# Fitting an antibody to the charged helices of an Hpt domain

How do you grip a surface where arginines and glutamates sit side by side, next to a small nonpolar patch? A charge that attracts one residue may repel its neighbor, and burying either means stripping away water. That is the problem our target, an Hpt domain-containing protein, poses for an antibody Fv. Every structure and binding change here is computed rather than measured.

Here is the target: MQDISPTVDFPYLEGFAAGDFVVIDAVLGLFCEQAQIWMALLETDGDQWIDAVHTIKGAARGIGAFPLGEACERAEAVGPAGIGAVRRALDAALLEVEAYRQGLAVRQA

And here is our starting antibody: VH: QVQLQQSGAELVRPGTSVKVSCKASGYTFTDYLMEWIKQRPGQGLEWIGVIDPEDGRTNYNEKFRVKATLTADKSSSTAYMQLSSLTSDDSAVYFCARDILEYWGQGTLVTVSA VL: DIVMTQAAPSVPVTPGESVSISCRSSKSVVNSGGENRLFWFLQRPGQSPQVLIYRASNRFSGVPDRFSGSGSGTAFTLRISRVEAEDVGVYYCMQSIQGPYTFGSGTRLEIK

Here is the predicted structure of the unmutated complex.
Amino acid sequence: MQDISPTVDFPYLEGFAAGDFVVIDAVLGLFCEQAQIWMALLETDGDQWIDAVHTIKGAARGIGAFPLGEACERAEAVGPAGIGAVRRALDAALLEVEAYRQGLAVRQA
Amino acid sequence: QVQLQQSGAELVRPGTSVKVSCKASGYTFTDYLMEWIKQRPGQGLEWIGVIDPEDGRTNYNEKFRVKATLTADKSSSTAYMQLSSLTSDDSAVYFCARDILEYWGQGTLVTVSA
Amino acid sequence: DIVMTQAAPSVPVTPGESVSISCRSSKSVVNSGGENRLFWFLQRPGQSPQVLIYRASNRFSGVPDRFSGSGSGTAFTLRISRVEAEDVGVYYCMQSIQGPYTFGSGTRLEIK
């Protein structure tokens, strides 16, 4: 089966930003900063996860984290049963983003 | 090679319960949601619900909320669906399917007969 | 619940010709990102359903290019060109925009 998207499609993001790595790093930095807030909101009781999931979905698609975006879509469709998958996909995306940003820092140094 | 292997056909009496199993292999069981789908002979497909095998959280189609109970056993990589208070309307083939329905089990025929 | 309607319960086709199968939803299945949350499945006789098309127009891996999906919002079409004997089965559309996920009633493709 060949339909597996990468955790983060960095070539997609690079194409969108026309190779401007300063812009790319700024966008990824915002993602990382917001992710800590999102993780906390996903763990709260009640309905606070709904708005967080919607926001994460938009951010994920913006940086090319398409599996995270799909997890968010699932949670919006199936409710709290989907929150765990969002959390796991967000963690995976963060690891990839952090590794990518470290590579950018080496290239710019 | 993702594979979902379901338990064999069941012939059961009305008013009883049945438990269908779906054993996963070829991937990390707890990474993906598991869906259950009902198909009556010559009829369409109905979504029963979904379970996250990692934490056991479920969401059900309201039509099946009382009828079906979804569980998962992480140690055996097996998802289960129990159907209670069986009637002839429950006679169907039941499928498990992974995540966004990209992989399906082979189906389990449940026949409820007096 | 979103009702998915496949008006034709069956369509006959001569091998080598083309056929279109229609699906309508009672409510838009487009998400905020402009994606149509619509699947097409094929269930061959005695088999489990298999996914053909996702997001209305994207072929799943391994699906021949003679299968194509089109449409948007509430009206969708699966087109099968150069129909082969192995294409016999029942075709279902399904929405995944909201729970419960719902399927169309199916359209059986018959060679003749």

Antibody residues carry HC or LC, for heavy or light chain, and are numbered sequentially along each chain. Unprefixed residues belong to the target.

At the outset, HC Trp47, HC Val50 and LC Tyr101 surround Val78. Heavy-chain carboxylates pair with Arg74 and Arg88, while light-chain arginines meet Glu70. This design is the current lead until a variant beats it.

## 1. HC Arg57Asn

We build HC Arg57Asn from the current lead, and it is predicted to be much the weaker binder. This CDR-H2 arginine lies against Pro80 and Ala81; with asparagine, the antibody cannot be placed reliably. A shorter side chain might lose that packing, but we have no dependable structure to show the cause.

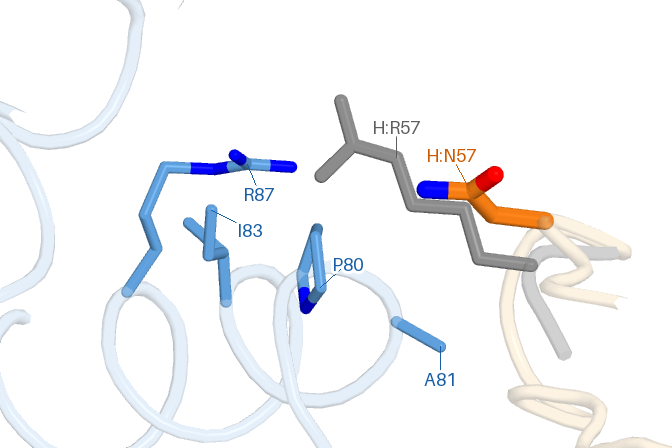
HC Arg57Asn, with the old side chain gray, the new one orange, and target Pro80, Ala81, Ile83 and Arg87 blue. Throughout, dashed lines are the polar contacts of just the one model drawn; some don't hold up in repeat predictions, and the text doesn't count them.

## 2. HC Glu54Arg + HC Arg57Asn

In predicted binding, HC Glu54Arg + HC Arg57Asn is a long step backward. HC Glu54 rests against Arg88, so reversing its charge could bring repulsion. But no trustworthy complex emerges, and the asparagine is already damaging alone.

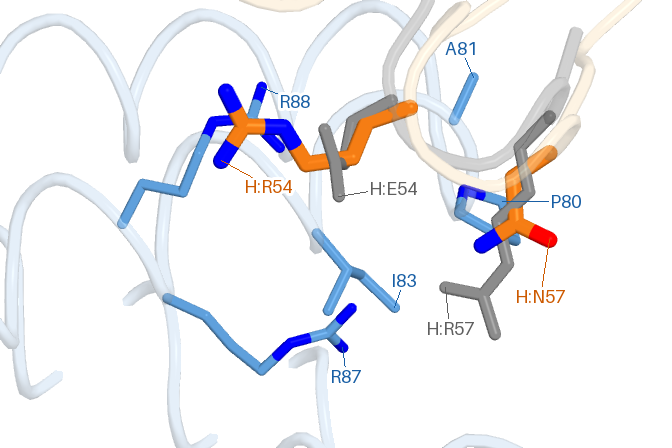
HC Glu54Arg + HC Arg57Asn near target Pro80, Ala81, Arg87 and Arg88.

## 3. HC Asp31Tyr + LC Tyr101Gln

For HC Asp31Tyr + LC Tyr101Gln, the model expects binding to fall sharply. The CDR-H1 aspartate only grazes Arg88, whereas the CDR-L3 tyrosine presses against Val78. The variant's geometry is uncertain. We may suspect the lost ring, though this pair cannot isolate it.

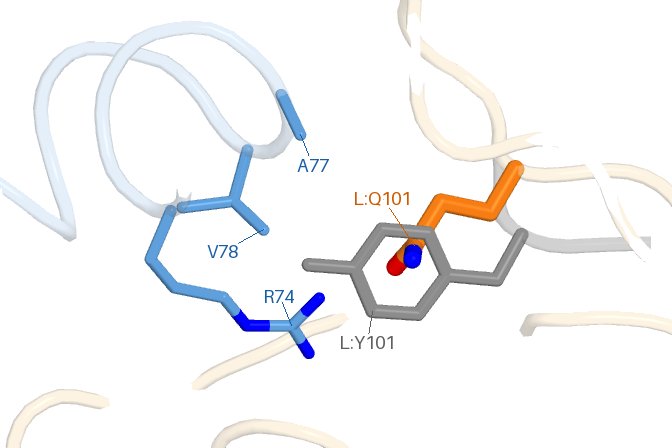
LC Tyr101Gln beside target Arg74, Ala77 and Val78.

## 4. LC Tyr101Asn

The LC Tyr101Asn variant is predicted to bind far less strongly. Now the ring alone is replaced, and again no convincing arrangement appears. A small polar amide probably cannot cover the methyl groups of Val78 as a broad aromatic face does.

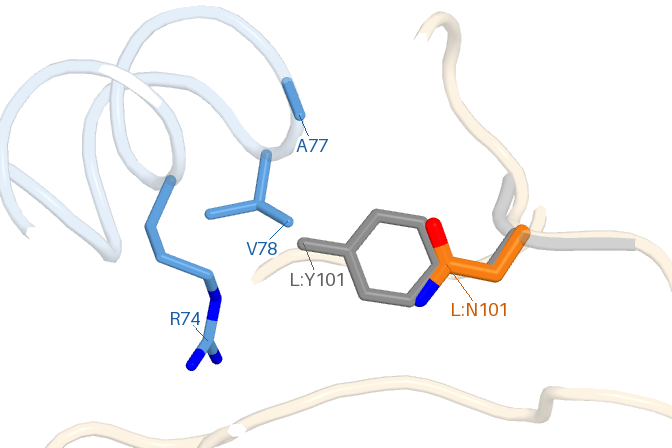
LC Tyr101Asn laid onto the earlier design's pose, with target Arg74, Ala77 and Val78.

## 5. HC Arg57Glu + HC Asp99Gly

With HC Arg57Glu + HC Asp99Gly, the complex is expected to form much less readily. We give up both the arginine against Pro80 and Ala81 and the CDR-H3 salt bridge to Arg74. Glycine may also loosen the loop, but without reliable new contacts we cannot divide the blame.

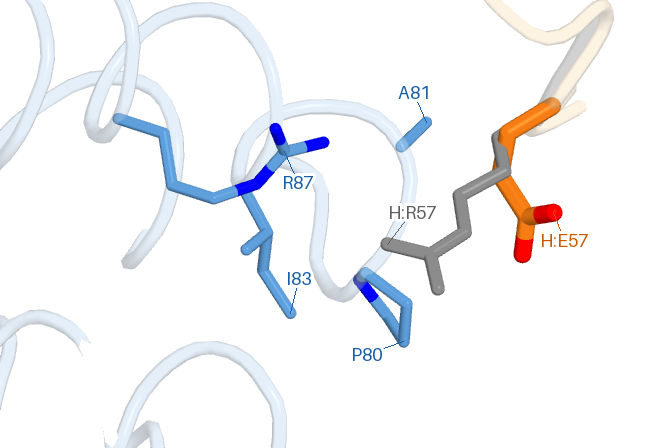
HC Arg57Glu near target Pro80, Ala81 and Arg87.

## 6. HC Asp99Asn + HC Ile100Leu

Let's talk about HC Asp99Asn + HC Ile100Leu. It helps predicted binding and becomes the current lead. The aspartate's salt bridge and backbone hydrogen bond to Arg74 disappear, leaving asparagine in only faint contact. Leucine keeps isoleucine's packing against Arg74 and reaches Met1, while LC Tyr101 also settles against Arg74.

Why can we spare a salt bridge? Perhaps HC Glu35 already balances that arginine, so packing around it matters more. Neither substitution earns the credit alone.

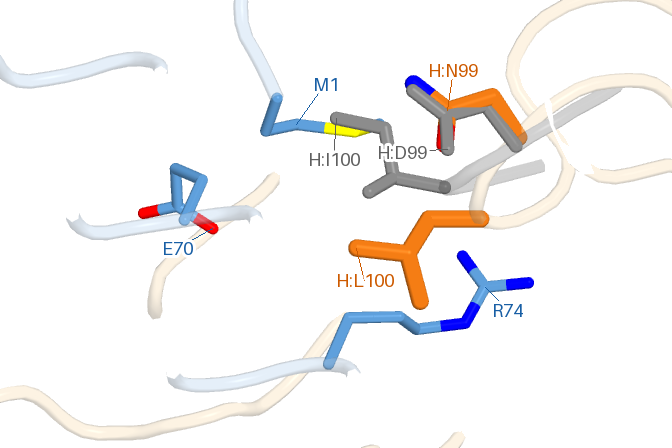
HC Asp99Asn + HC Ile100Leu with target Met1, Glu70 and Arg74.

## 7. LC Ser32Asp

Built from that lead, LC Ser32Asp is the stronger binder in the model, and we keep it. In CDR-L1, serine's hydrogen bond to Lys57 gives way to salt bridges with Lys57 and Arg61. A carboxylate shared between neighboring cations plausibly outweighs the costs: LC Glu35 now approaches Glu73, and LC Tyr101 loses contact with Ala77.

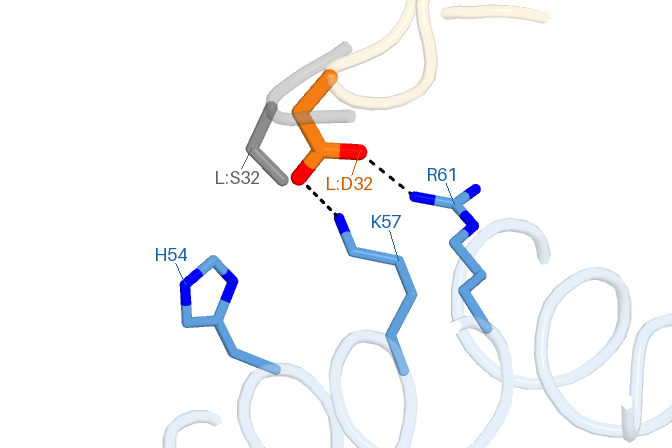
LC Ser32Asp with target His54, Lys57 and Arg61.

## 8. HC Arg57Lys + LC Phe60His

In computed binding, HC Arg57Lys + LC Phe60His is neither a clear gain nor a loss, so the lead stays. Lysine preserves the contact with Pro80 but brings its charge near Arg87. In CDR-L2, histidine leans on Met1, which phenylalanine only brushes. These effects may be small, or may cancel.

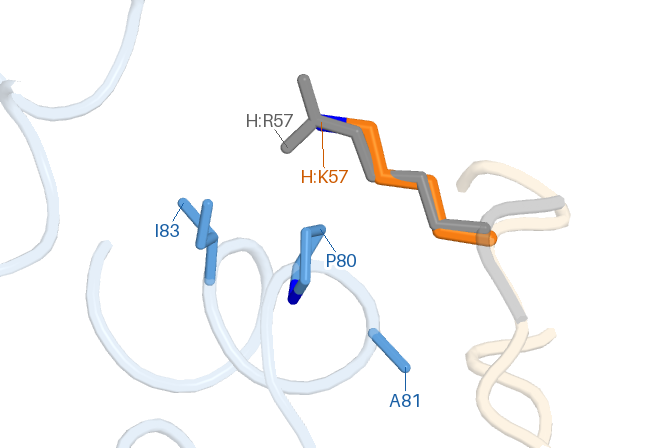
HC Arg57Lys beside target Pro80, Ala81 and Ile83.

## 9. HC Arg57Ala + HC Thr58Ala

For HC Arg57Ala + HC Thr58Ala, the model expects binding roughly to hold, and we keep neither. Packing at HC position 57 shifts from Pro80 to Ala81, while its neighbor stays peripheral. HC Asn59 gains contacts with Gly79 and Ala81, but HC Glu54 loses its bridge to Arg88. So a long cation is dispensable in this setting, which leaves the earlier asparagine result unexplained.

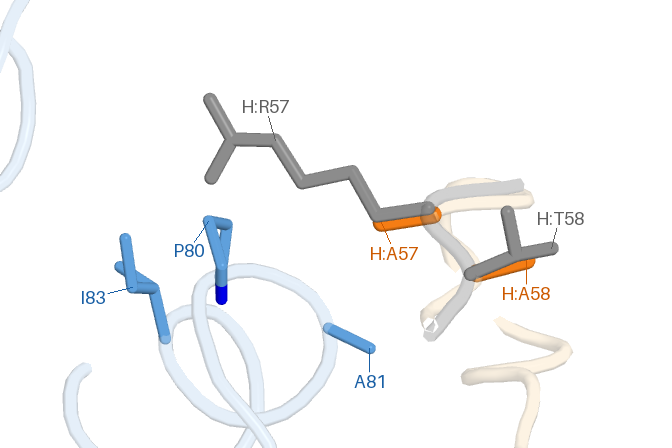
HC Arg57Ala + HC Thr58Ala near target Pro80, Ala81 and Ile83.

## 10. HC Val50Gly + HC Asp55Glu

The HC Val50Gly + HC Asp55Glu variant is predicted to bind much less strongly. Glutamate reaches Arg87 and Arg88, where aspartate merely skims Gly84, yet HC Glu54 loses its own bridge to Arg88. Glycine, meanwhile, gives up valine's contact with Val78. Rearranged salt bridges apparently cannot pay for a gap in the nonpolar packing.

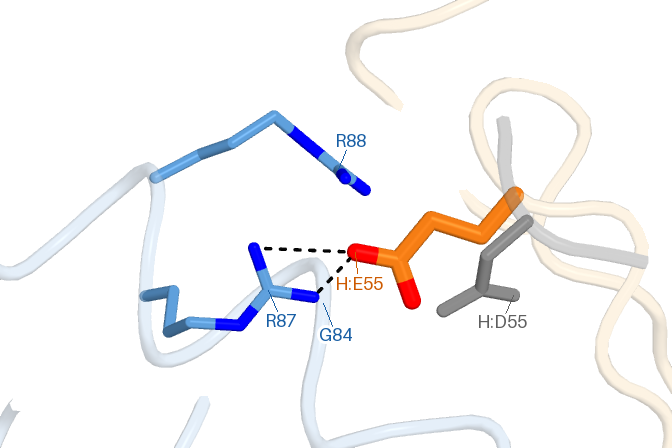
HC Asp55Glu with target Gly84, Arg87 and Arg88.

## 11. LC Gly33Ala + LC Phe60Glu

With LC Gly33Ala + LC Phe60Glu, the complex is expected to form more readily, and both substitutions carry forward. Alanine, like glycine, hardly meets Arg61. Glutamate turns a glancing contact with Met1 into packing and hydrogen-bonds to the backbone of Gln2, which a phenyl ring cannot do. That is an attractive explanation, though alanine could also contribute by stiffening CDR-L1.

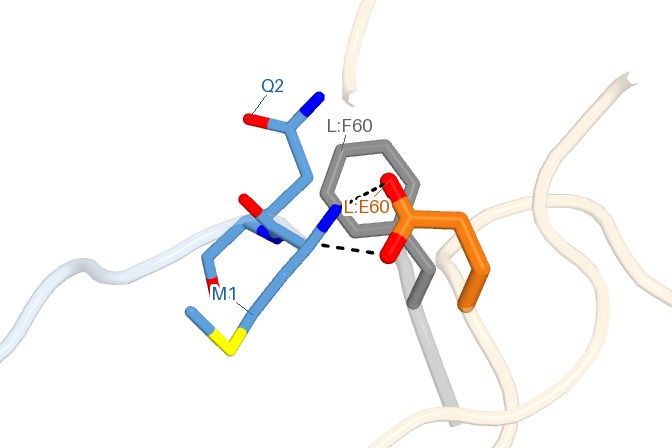
LC Phe60Glu beside target Met1 and Gln2.

## 12. HC Glu54Asp + HC Arg57Lys

Let's turn to HC Glu54Asp + HC Arg57Lys. It leaves predicted binding about the same, and the lead stands. Aspartate still bridges Arg87 and Arg88, and lysine still rests on Pro80, without arginine's close approach to Arg87. At HC position 54, charge seems to matter more than length.

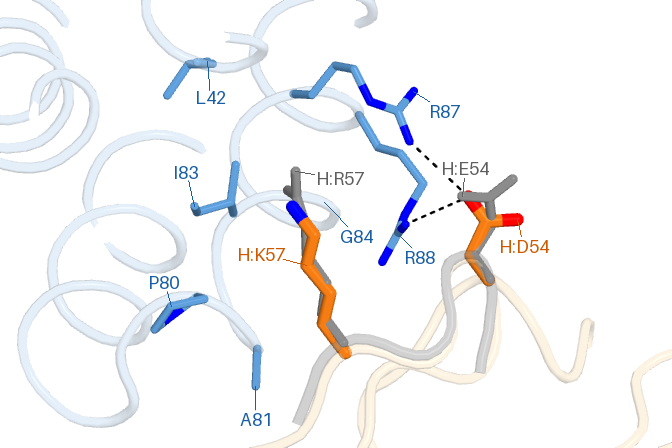
HC Glu54Asp + HC Arg57Lys with target Pro80, Arg87 and Arg88.

## 13. LC Phe39Ile + LC Tyr101Arg

We build LC Phe39Ile + LC Tyr101Arg from the current lead, and it is modelled as a far weaker binder. The rings against Met1 and Val78 both go, and the complex has no dependable geometry. Arginine is large, but its charge probably suits the valine poorly.

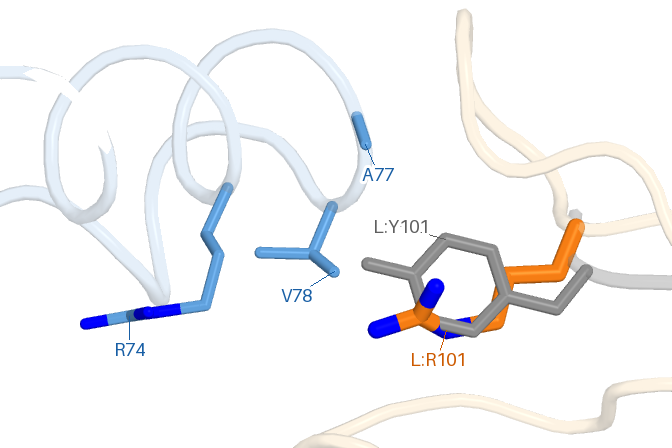
LC Tyr101Arg near target Arg74, Ala77 and Val78.

## 14. HC Thr30Ile + HC Asp55Thr

In predicted binding, HC Thr30Ile + HC Asp55Thr is about level with the current lead, which we retain. Before and after, HC position 30 just grazes Arg88, and HC position 55 skims Gly84, now also Arg87. Such marginal contacts presumably leave room for different chemistry.

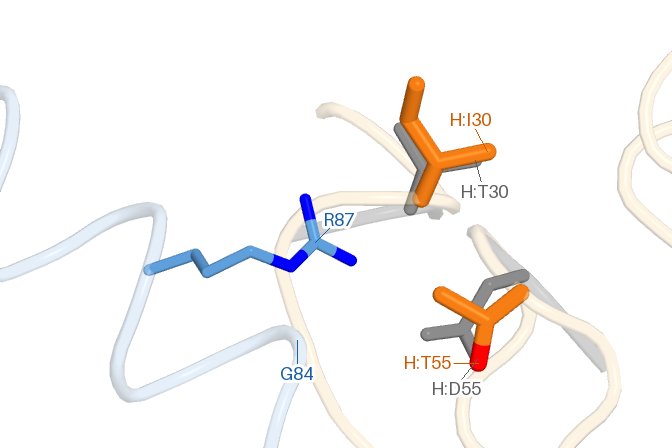
HC Thr30Ile + HC Asp55Thr with target Gly84 and Arg87.

## 15. HC Glu54Leu + HC Asn59His

For HC Glu54Leu + HC Asn59His, the model expects binding to fall. Leucine forfeits the salt bridges to Arg87 and Arg88. Histidine still lies against Val78 but loses asparagine's hydrogen bond to its backbone. Either polar loss could be responsible.

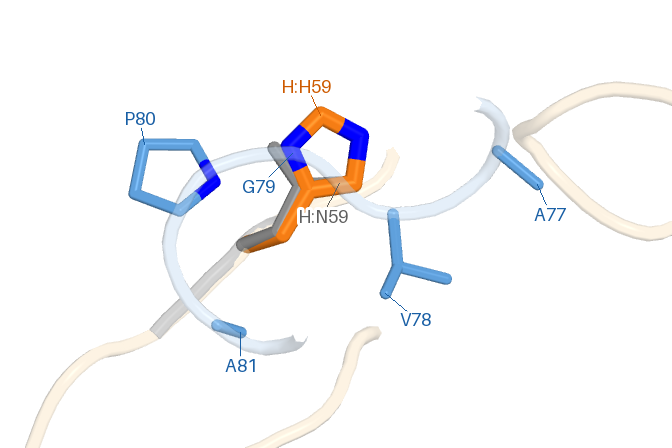
HC Asn59His beside target Val78, Gly79, Pro80 and Ala81.

## 16. HC Asp52Gly + LC Tyr101Arg

The HC Asp52Gly + LC Tyr101Arg variant is predicted to bind far less strongly. It removes a salt bridge to Arg88 along with the ring against Val78, and its placement is unresolved. Every variant lacking that tyrosine fares badly, so we cannot tell what the aspartate itself is worth.

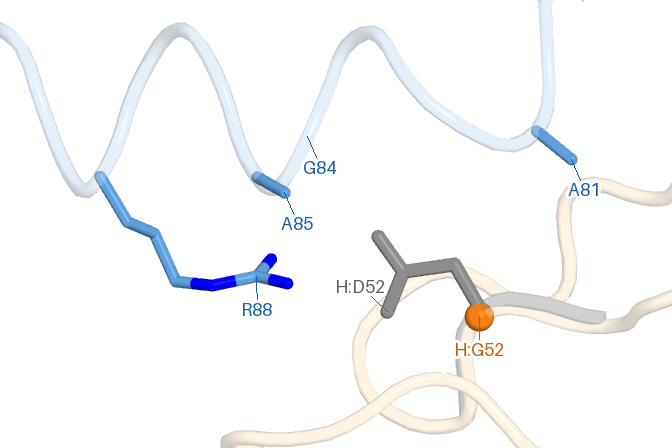
HC Asp52Gly laid onto the earlier design's pose, with target Gly84, Ala85 and Arg88.

## What this target wants

Our best design overall is: VH: QVQLQQSGAELVRPGTSVKVSCKASGYTFTDYLMEWIKQRPGQGLEWIGVIDPEDGRTNYNEKFRVKATLTADKSSSTAYMQLSSLTSDDSAVYFCARNLLEYWGQGTLVTVSA VL: DIVMTQAAPSVPVTPGESVSISCRSSKSVVNDAGENRLFWFLQRPGQSPQVLIYRASNRESGVPDRFSGSGSGTAFTLRISRVEAEDVGVYYCMQSIQGPYTFGSGTRLEIK

It carries HC Asp99Asn + HC Ile100Leu + LC Ser32Asp + LC Gly33Ala + LC Phe60Glu. Its interface is modelled with confidence, and its predicted binding is far better than the starting antibody's.

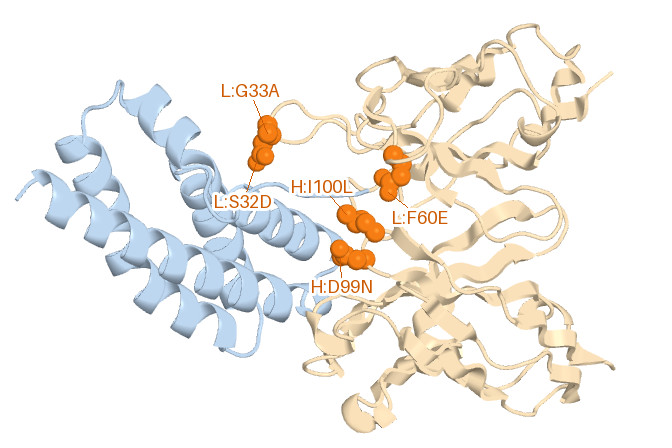
The whole final complex, with the target pale blue, the antibody pale orange, and side chains that differ from the start as orange spheres.

So what do the predictions favor? First, a nonpolar enclosure for Val78, made of HC Trp47, HC Val50 and the ring of LC Tyr101, with HC Asn59 hydrogen-bonding to the target's backbone.

Second, they favor well-placed carboxylates: LC Asp32 at Lys57 and Arg61, HC Asp52 at Arg88, and either acid at HC position 54 for Arg87 and Arg88. Around Arg74, they prefer HC Glu35 accompanied by neutral HC Asn99 and nonpolar HC Leu100. In the best design, LC Glu60 also meets the target's N-terminus, and LC Arg37 pairs with Glu70 and Glu73. Of the gains, only LC Asp32 is isolated by a single substitution.

They disfavor asparagine at HC position 57, amides or arginine in place of LC Tyr101, and combinations that put glycine where a side chain engages the target. Their broad lesson is to match the charges around the site while keeping Val78 covered.